Shaping a minibinder against a DUF2564 family protein

The starting design is a helical minibinder of 84 residues that sits against a DUF2564 family protein from Bacillaceae. Every structure and outcome here is computed rather than measured.

The target sequence is MTRPSEERYGYNELKQVEMAIKSAEHMVGQATRSMDEGQLQAATQALEDAKKQYYDAFSHQTGVDQAFFEFSSELIDKLSHQLDEARD

The starting binder sequence is MSAAAKYVARKMLRNLLRRRIRRALERSENELERRAVEQAGSRIEENFDSIVDEIAGPGDSVDTTALELMLLLTQLIKSLLASQ

Predicted starting complex, target first:
């Protein structure tokens, strides 16, 4: 009988990373369309929060999580470059 | 979303999934893991359109839908390994 607390912890943690990236994507999109300094600051903070959650989850990485972490890293990098271009 | 745009997005998602399945197979350490990756991949591909319909929320980008697919792939592999 399984007591998969590690799997539940891992899924919930990965879901939190997904939600943080999704939120950052929405805020970056809004900020880059508006070019509002307040929105750019908020998007930057959302992306930093997503990075922090990513690295925390990555420290618990298993072999079967590779697809998720590799794609998450690619999205975080993409959003970071979009913000860099908008901020000059 | 138009039917053409929906078709292109799903083609992009399917190609992304196949690439990640291939990479997971290359990194499998034993036959159990390899079979679990193959079975999980086959289940998602055989039901791809209905799965994407269920996980893609209104306003979700292709990228966030892809991320949800990667999470689903991970969970299915873990579930298949646990059932053995």
């Amino acid at each position: 009988m399984t007591r998969p607390s590690e799997e539940r912890y891992g899924y919930n943690e990965l879901k939190q990373v997904e939600m943080a990236i999704k939120s950052a994507e929405h805020m970056v999109g809004q900020a880059t369309r508006s070019m509002d300094e307040g929105q750019l600051q908020a998007a930057t903070q959302a992306l930093e929060d997503a990075k922090k959650q990513y690295y925390d989850a990555f420290s618990h990485q298993t072999g079967v999580d590779q697809a998720f972490f590799e794609f998450s890293s690619e999205l975080i990098d993409k959003l970071s470059h979009q913000l860099d271009e908008a901020r000059d | 979303m138009s039917a053409a745009a929906k078709y292109v997005a799903r083609k992009m998602l399917r190609n992304l999934l196949r690439r990640r399945i291939r990479r997971a197979l290359e990194r499998s350490e034993n036959e159990l893991e390899r079979r679990a990756v193959e079975q999980a991949g086959s289940r998602i591909e055989e039901n791809f359109d209905s799965i994407v319909d269920e996980i893609a929320g209104p306003g979700d980008s292709v990228d966030t839908t892809a991320l949800e697919l990667m999470l689903l792939l991970t969970q299915l592999i873990k579930s298949l390994l646990a059932s053995q």

The binder's third helix supplies most of the interface. Its Ala66, Leu67, Met70 and Leu71 cover a largely hydrophobic patch that includes target Tyr11, Leu14, Ile21, Phe68 and Phe71, and its far end lies on the target loop holding Val64 and Asp65. From the binder's first helix, Arg20, Arg23 and Arg27 reach an acidic edge around target Glu70. This design is the initial reference, and any variant predicted to improve on the reference replaces it.

The first step combines T64I, L71F and S79E in the third helix. Binder Thr64 rests on target Lys22, binder Leu71 lies against target Tyr11, Leu14, Lys15 and Phe68, and binder Ser79 has no lasting contact. Which way does predicted binding move?

Upward, and all three changes carry forward. Binder Ile64 touches target Glu25 as well as Lys22, binder Phe71 keeps the leucine's partners, and binder Glu79 stays off the interface. The larger nonpolar side chains may cover the surface more fully, though no single change can take the credit.

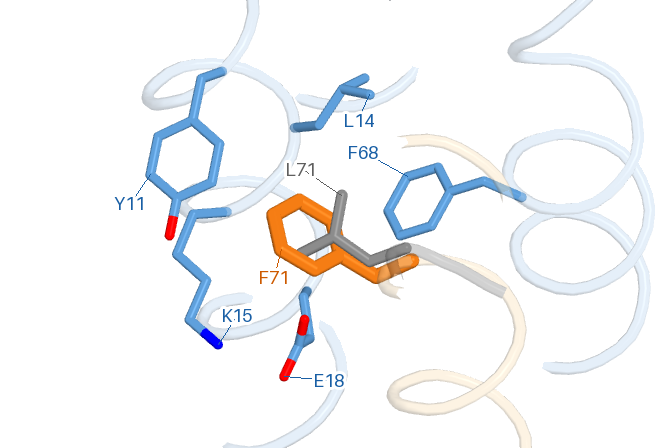
L71F is shown with the old side chain gray, the new one orange, and target Tyr11, Leu14, Lys15, Glu18 and Phe68 blue. These views use one predicted model apiece and draw its polar contacts as dashes; the text follows the consensus of the predictions, so the two can differ.

Next come R27N and E68G. Binder Arg27 hydrogen bonds to target Gln66 and forms a salt bridge with target Glu70, while binder Glu68 touches the like-charged target Glu18. What would you expect?

Expect much weaker binding, with no reliable placement of the binder. Removing the arginine's charge could be costly, and glycine may loosen the third helix, outweighing any relief from repulsion.

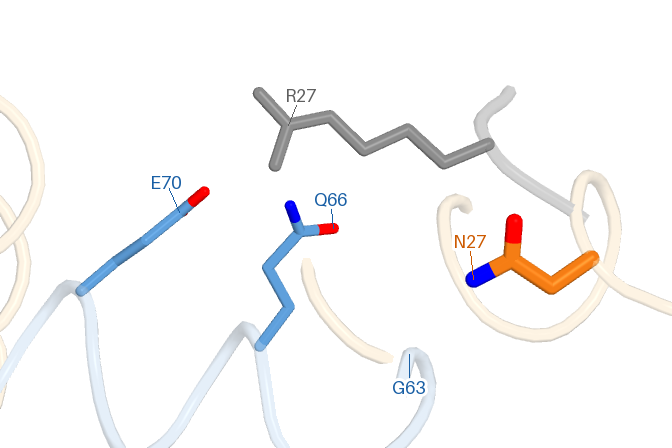
R27N is overlaid on the reference pose near target Gln66 and Glu70.

D63S changes the start of the third helix, where binder Asp63 touches target Leu75 and pairs with target Lys78, close to the acidic target Glu25. Is predicted binding stronger or weaker?

Far weaker. Serine still touches target Leu75 and hydrogen bonds to target Lys78. Binder Glu68 gains a salt bridge to target Lys22, but binder Arg20 and Arg27 lose theirs to target Glu70, and binder Thr74 loses its hydrogen bond to the backbone of target Val64. The aspartate's charge pair may help position the whole binder.

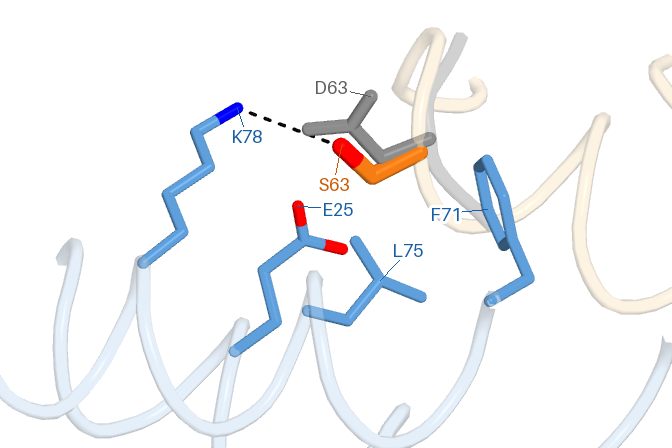
D63S appears beside target Glu25, Phe71, Leu75 and Lys78.

Now take D60A with A66W. Asp60, in a binder loop, forms a salt bridge with target Lys22, and binder Ala66 sits against target Phe71. Is this variant worth pursuing?

No, it is predicted to bind far worse and finds no dependable pose. Tryptophan may be too bulky here, and alanine cannot keep the salt bridge, so either change could be responsible.

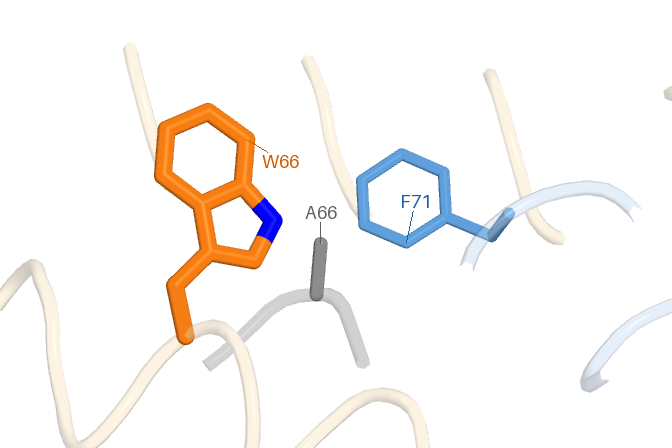
A66W is overlaid on the reference pose beside target Phe71.

L67S alters the middle of the third helix, where binder Leu67 nestles among target Glu18, Ile21, Phe68, Phe71, Ser72 and Leu75. Does the variant retain less predicted affinity than the reference?

Yes, much less, and its position on the target becomes uncertain. A small polar serine probably leaves this mostly hydrophobic pocket unfilled.

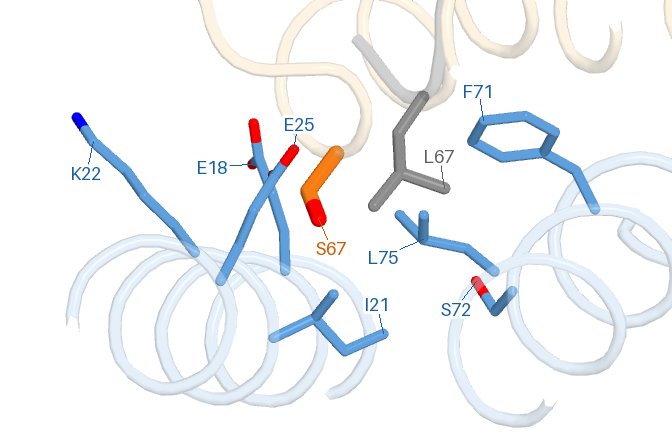
L67S is shown with target residues including Ile21, Phe71, Ser72 and Leu75.

The next step joins R20M, R27D and M70F. Binder Arg20 pairs with target Glu70 and Glu74, binder Arg27 engages target Gln66 and Glu70, and binder Met70 lies on target Ala67, Phe68 and Phe71. In which direction does computed binding go?

Steeply downward, leaving no trustworthy contacts to inspect. Removing positive charges and adding a negative one plausibly suits the acidic edge poorly, and the rigid phenylalanine might also crowd the target's rings.

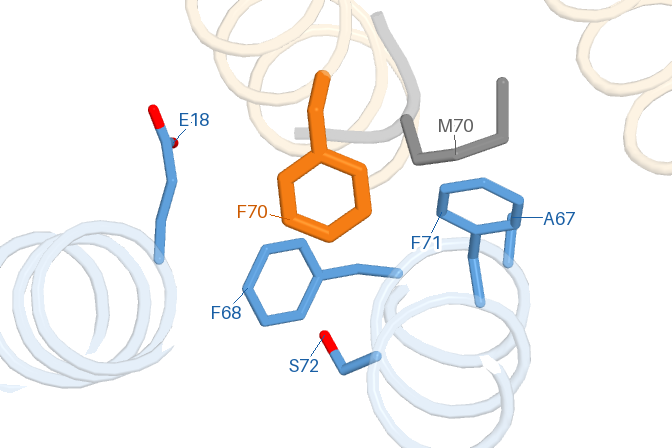
M70F is superimposed on the reference pose near target Ala67, Phe68 and Phe71.

Consider R27H with F71Q. Binder Arg27 reaches target Gln66 and Glu70, while binder Phe71 covers target Tyr11, Leu14, Lys15 and Phe68. What should happen to binding?

It is expected to weaken greatly, and no convincing arrangement emerges. Histidine is shorter than arginine and usually neutral, while glutamine puts a polar group on a nonpolar patch, so both sites may suffer.

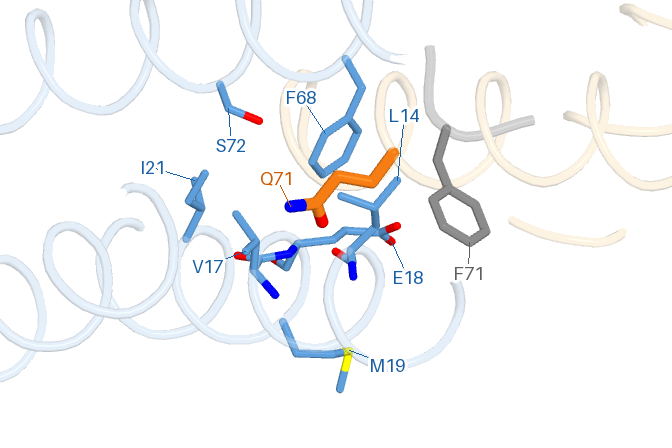
F71Q is laid onto the reference pose with target residues including Leu14, Glu18 and Phe68.

D63M returns to binder Asp63, which touches target Leu75 and bridges to target Lys78 near target Glu25. Stronger or weaker?

Weaker, by prediction. Methionine lies against target Phe71 and Leu75, but the salt bridge goes, as does the bond from binder Thr74 to target Val64. The setback is smaller than with serine, suggesting that nonpolar contact partly compensates for the missing charge.

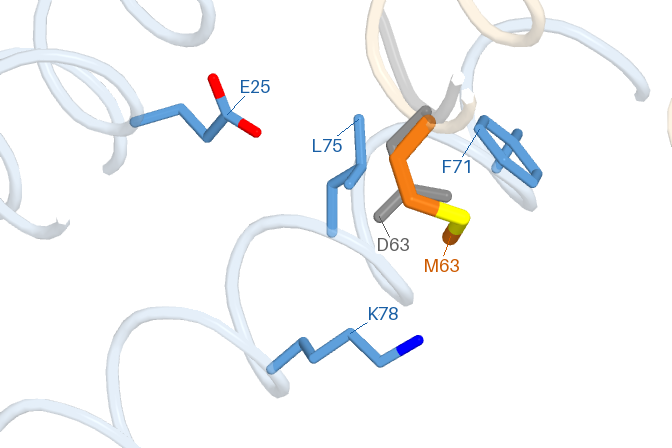
D63M is drawn among target Glu25, Phe71, Leu75 and Lys78.

Now pair I64D with F71M. Binder Ile64 leans on target Lys22 and Glu25, and binder Phe71 on target Tyr11, Leu14, Lys15 and Phe68. Is the pair worth keeping?

No, modelled binding is worse. Binder Asp64 still touches target Lys22 but brings a like charge near target Glu25, and binder Met71 trades target Tyr11 for Glu18. Binder Leu67 also loses target Leu75, and binder Thr74 its backbone hydrogen bond. Repulsion and the missing ring may both contribute.

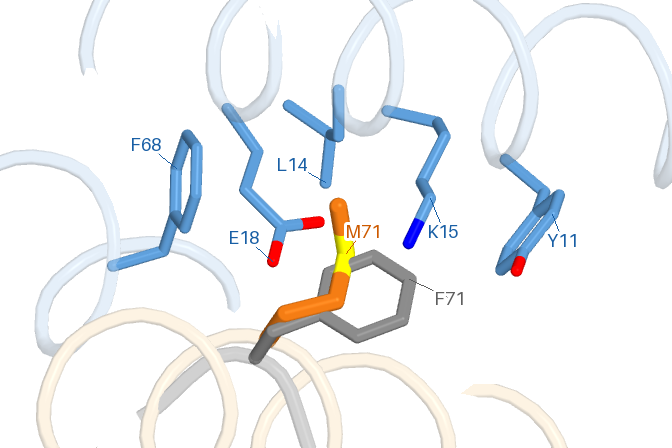
F71M appears with target Tyr11, Leu14, Lys15, Glu18 and Phe68.

F71L and Q75I change neighboring helical turns. Binder Phe71 and Gln75 both touch target Tyr11, with the phenylalanine also meeting target Leu14, Lys15 and Phe68. Is less affinity retained?

Yes, far less is predicted, and the binder cannot be placed with confidence. Leucine sat on this patch in the starting design, which casts some suspicion on Q75I, but this step does not separate the two.

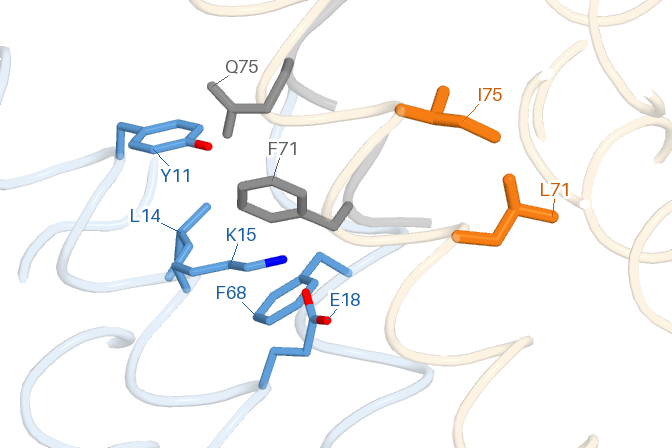
F71L and Q75I are overlaid on the reference pose near target Tyr11, Leu14, Lys15 and Phe68.

L67N puts an amide of similar size where binder Leu67 meets target Glu18, Ile21, Phe68, Phe71, Ser72 and Leu75. Does predicted binding rise or fall?

It falls sharply. Asparagine hydrogen bonds to target Ser72 and still touches target Phe71 and Leu75, but gives up the rest of the pocket. Binder Glu68 gains a salt bridge to target Lys22, while binder Thr74 loses its bond to target Val64. Together with serine, this suggests that the pocket needs a nonpolar occupant.

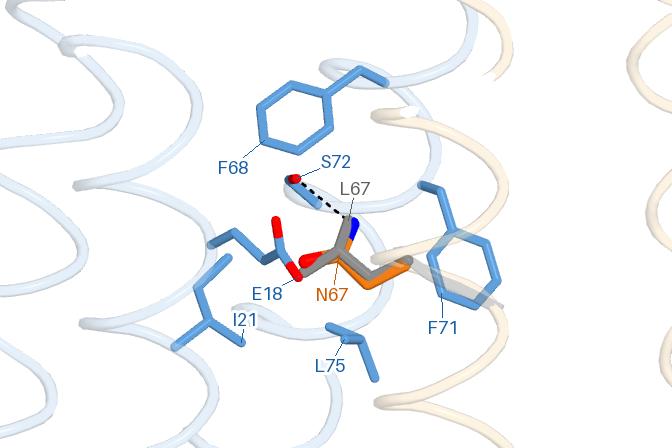
L67N is shown among target Glu18, Ile21, Phe68, Phe71, Ser72 and Leu75.

Another step combines L67F, E68D and L81R. Binder Leu67 fills that same pocket, binder Glu68 touches target Glu18, and binder Leu81 only grazes target Val64. What would you anticipate?

Expect far weaker binding, with no well-defined pose. Phenylalanine may fit the leucine's pocket poorly, although aspartate's low helix propensity or the added arginine could matter too.

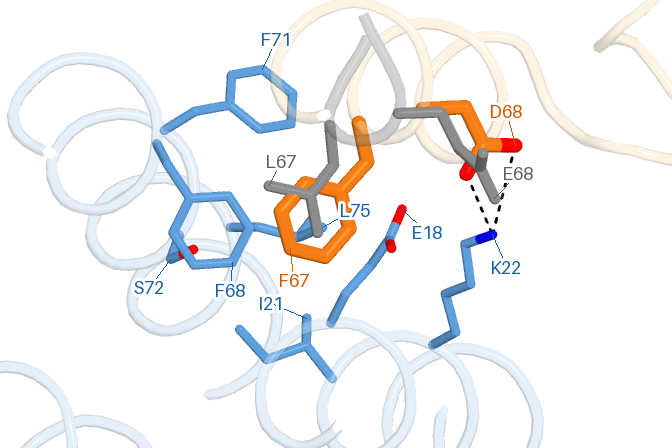
L67F and E68D appear with target residues including Glu18, Ile21, Lys22 and Phe71.

A24Q lengthens a side chain in the first helix, where binder Ala24 makes no consistent contact with the target. Is binding stronger or weaker?

Stronger in the prediction, so A24Q joins the reference. Glutamine touches target Val64 and hydrogen bonds to the backbone of target Gly63 and Val64. Reaching this loop apparently outweighs losing the hydrogen bonds from binder Arg27 and Thr74 and the salt bridge from binder Lys78 to target Asp65.

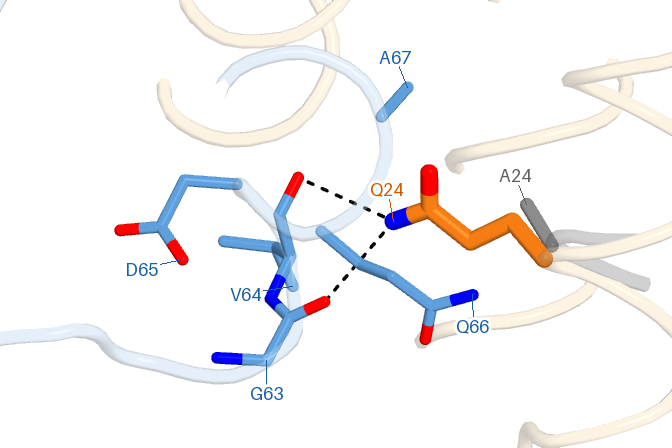
A24Q is drawn beside target Gly63, Val64, Asp65, Gln66 and Ala67.

A66V enlarges binder Ala66, which rests against target Phe71. Is this change worth pursuing?

No, it is predicted to bind worse. Valine keeps the contact and binder Asp63 now reaches the same ring, but binder Leu16 and Met70 lose it, and binder Gln24 no longer packs against target Val64. Valine branches close to the backbone, which may be awkward at this helical position.

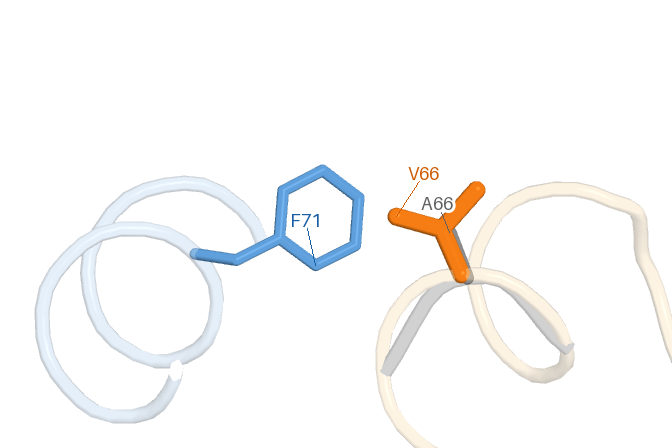
A66V is shown next to target Phe71.

Now combine R20I, R27D and F71L. Binder Arg20 pairs with target Glu70 and Glu74, binder Arg27 touches target Gln66 and pairs with target Glu70, and binder Phe71 covers the patch around target Tyr11. Does the variant hold less affinity than the reference?

Yes, its computed affinity is lower. Binder Ile20 touches target Ala67 and binder Asp27 merely brushes target Gln66, so the arginines' salt bridges are gone. Binder Leu71 keeps the ring's partners. Elsewhere, binder Ile64 and Thr74 gain contacts while binder Gln24 and Met70 shed some. Lost charge pairing is a plausible cause, though the smaller leucine may share the blame.

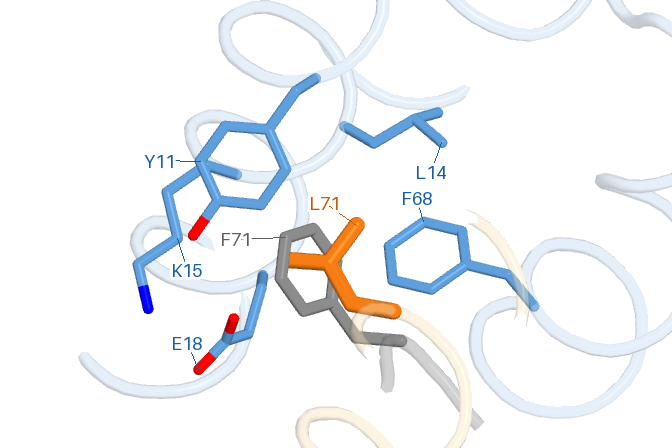
F71L appears against target Tyr11, Leu14, Lys15, Glu18 and Phe68.

Take A66L with M70L. Binder Ala66 touches target Phe71, and binder Met70 lies across target Ala67, Phe68 and Phe71. Which way does predicted binding shift?

Upward, and both changes are kept. The leucines retain their predecessors' partners. Binder Arg20 and Asp63 gain contact with target Phe71 as binder Leu16 loses it, and binder Gln24 gives up its bond to target Gly63 and its packing against target Val64. Helix-friendly leucines may fit better around the target's ring, but neither change is tested alone.

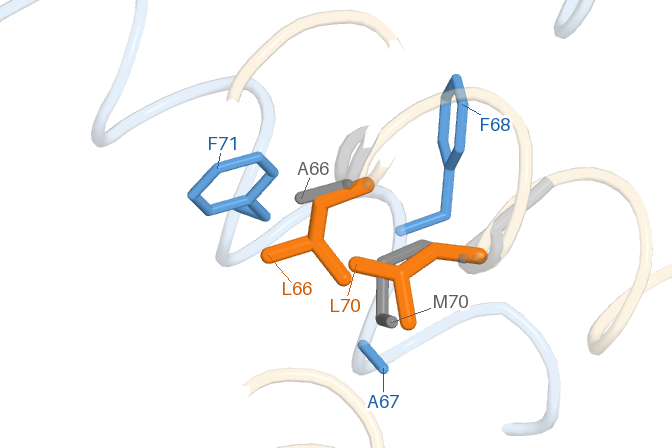
A66L and M70L are shown with target Ala67, Phe68 and Phe71.

The best design overall carries A24Q, T64I, A66L, M70L, L71F and S79E. It has a confidently modelled interface and is predicted to bind far better than the start.

Its sequence is MSAAAKYVARKMLRNLLRRRIRRQLERSENELERRAVEQAGSRIEENFDSIVDEIAGPGDSVDITLLELLFLLTQLIKELLASQ

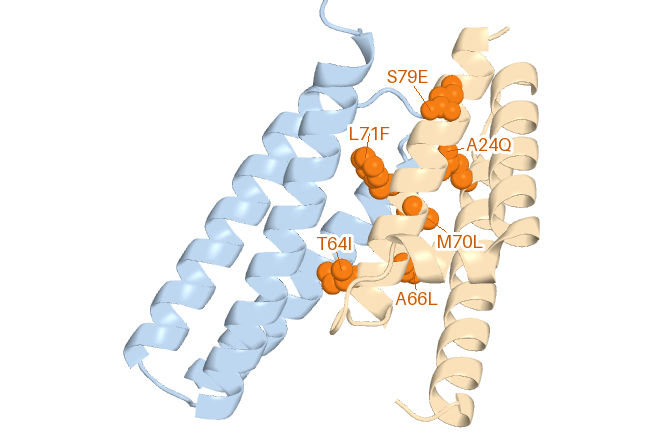
The whole final complex shows the target pale blue, the binder pale orange, and the side chains that differ from the start as orange spheres.

For this target, the predictions favor a nonpolar face on the binder's third helix, centered on Leu67, where polar replacements are very costly. Around it they favor binder Leu66 and Leu70 together against target Phe71, binder Phe71 by target Tyr11 and Phe68, and binder Ile64 along target Lys22, although these preferences come from combined changes.

At the edges, they favor binder Asp63 paired with target Lys78, and binder Gln24 hydrogen bonding to the target backbone around Val64. Binder Arg20 and Arg27 appear worth keeping opposite target Glu70 and Glu74. The predictions argue against neutralizing binder position 63 or placing valine at 66 and, less certainly, against tryptophan at 66, phenylalanine at 67, glycine at 68, or aspartate at 27 or 64.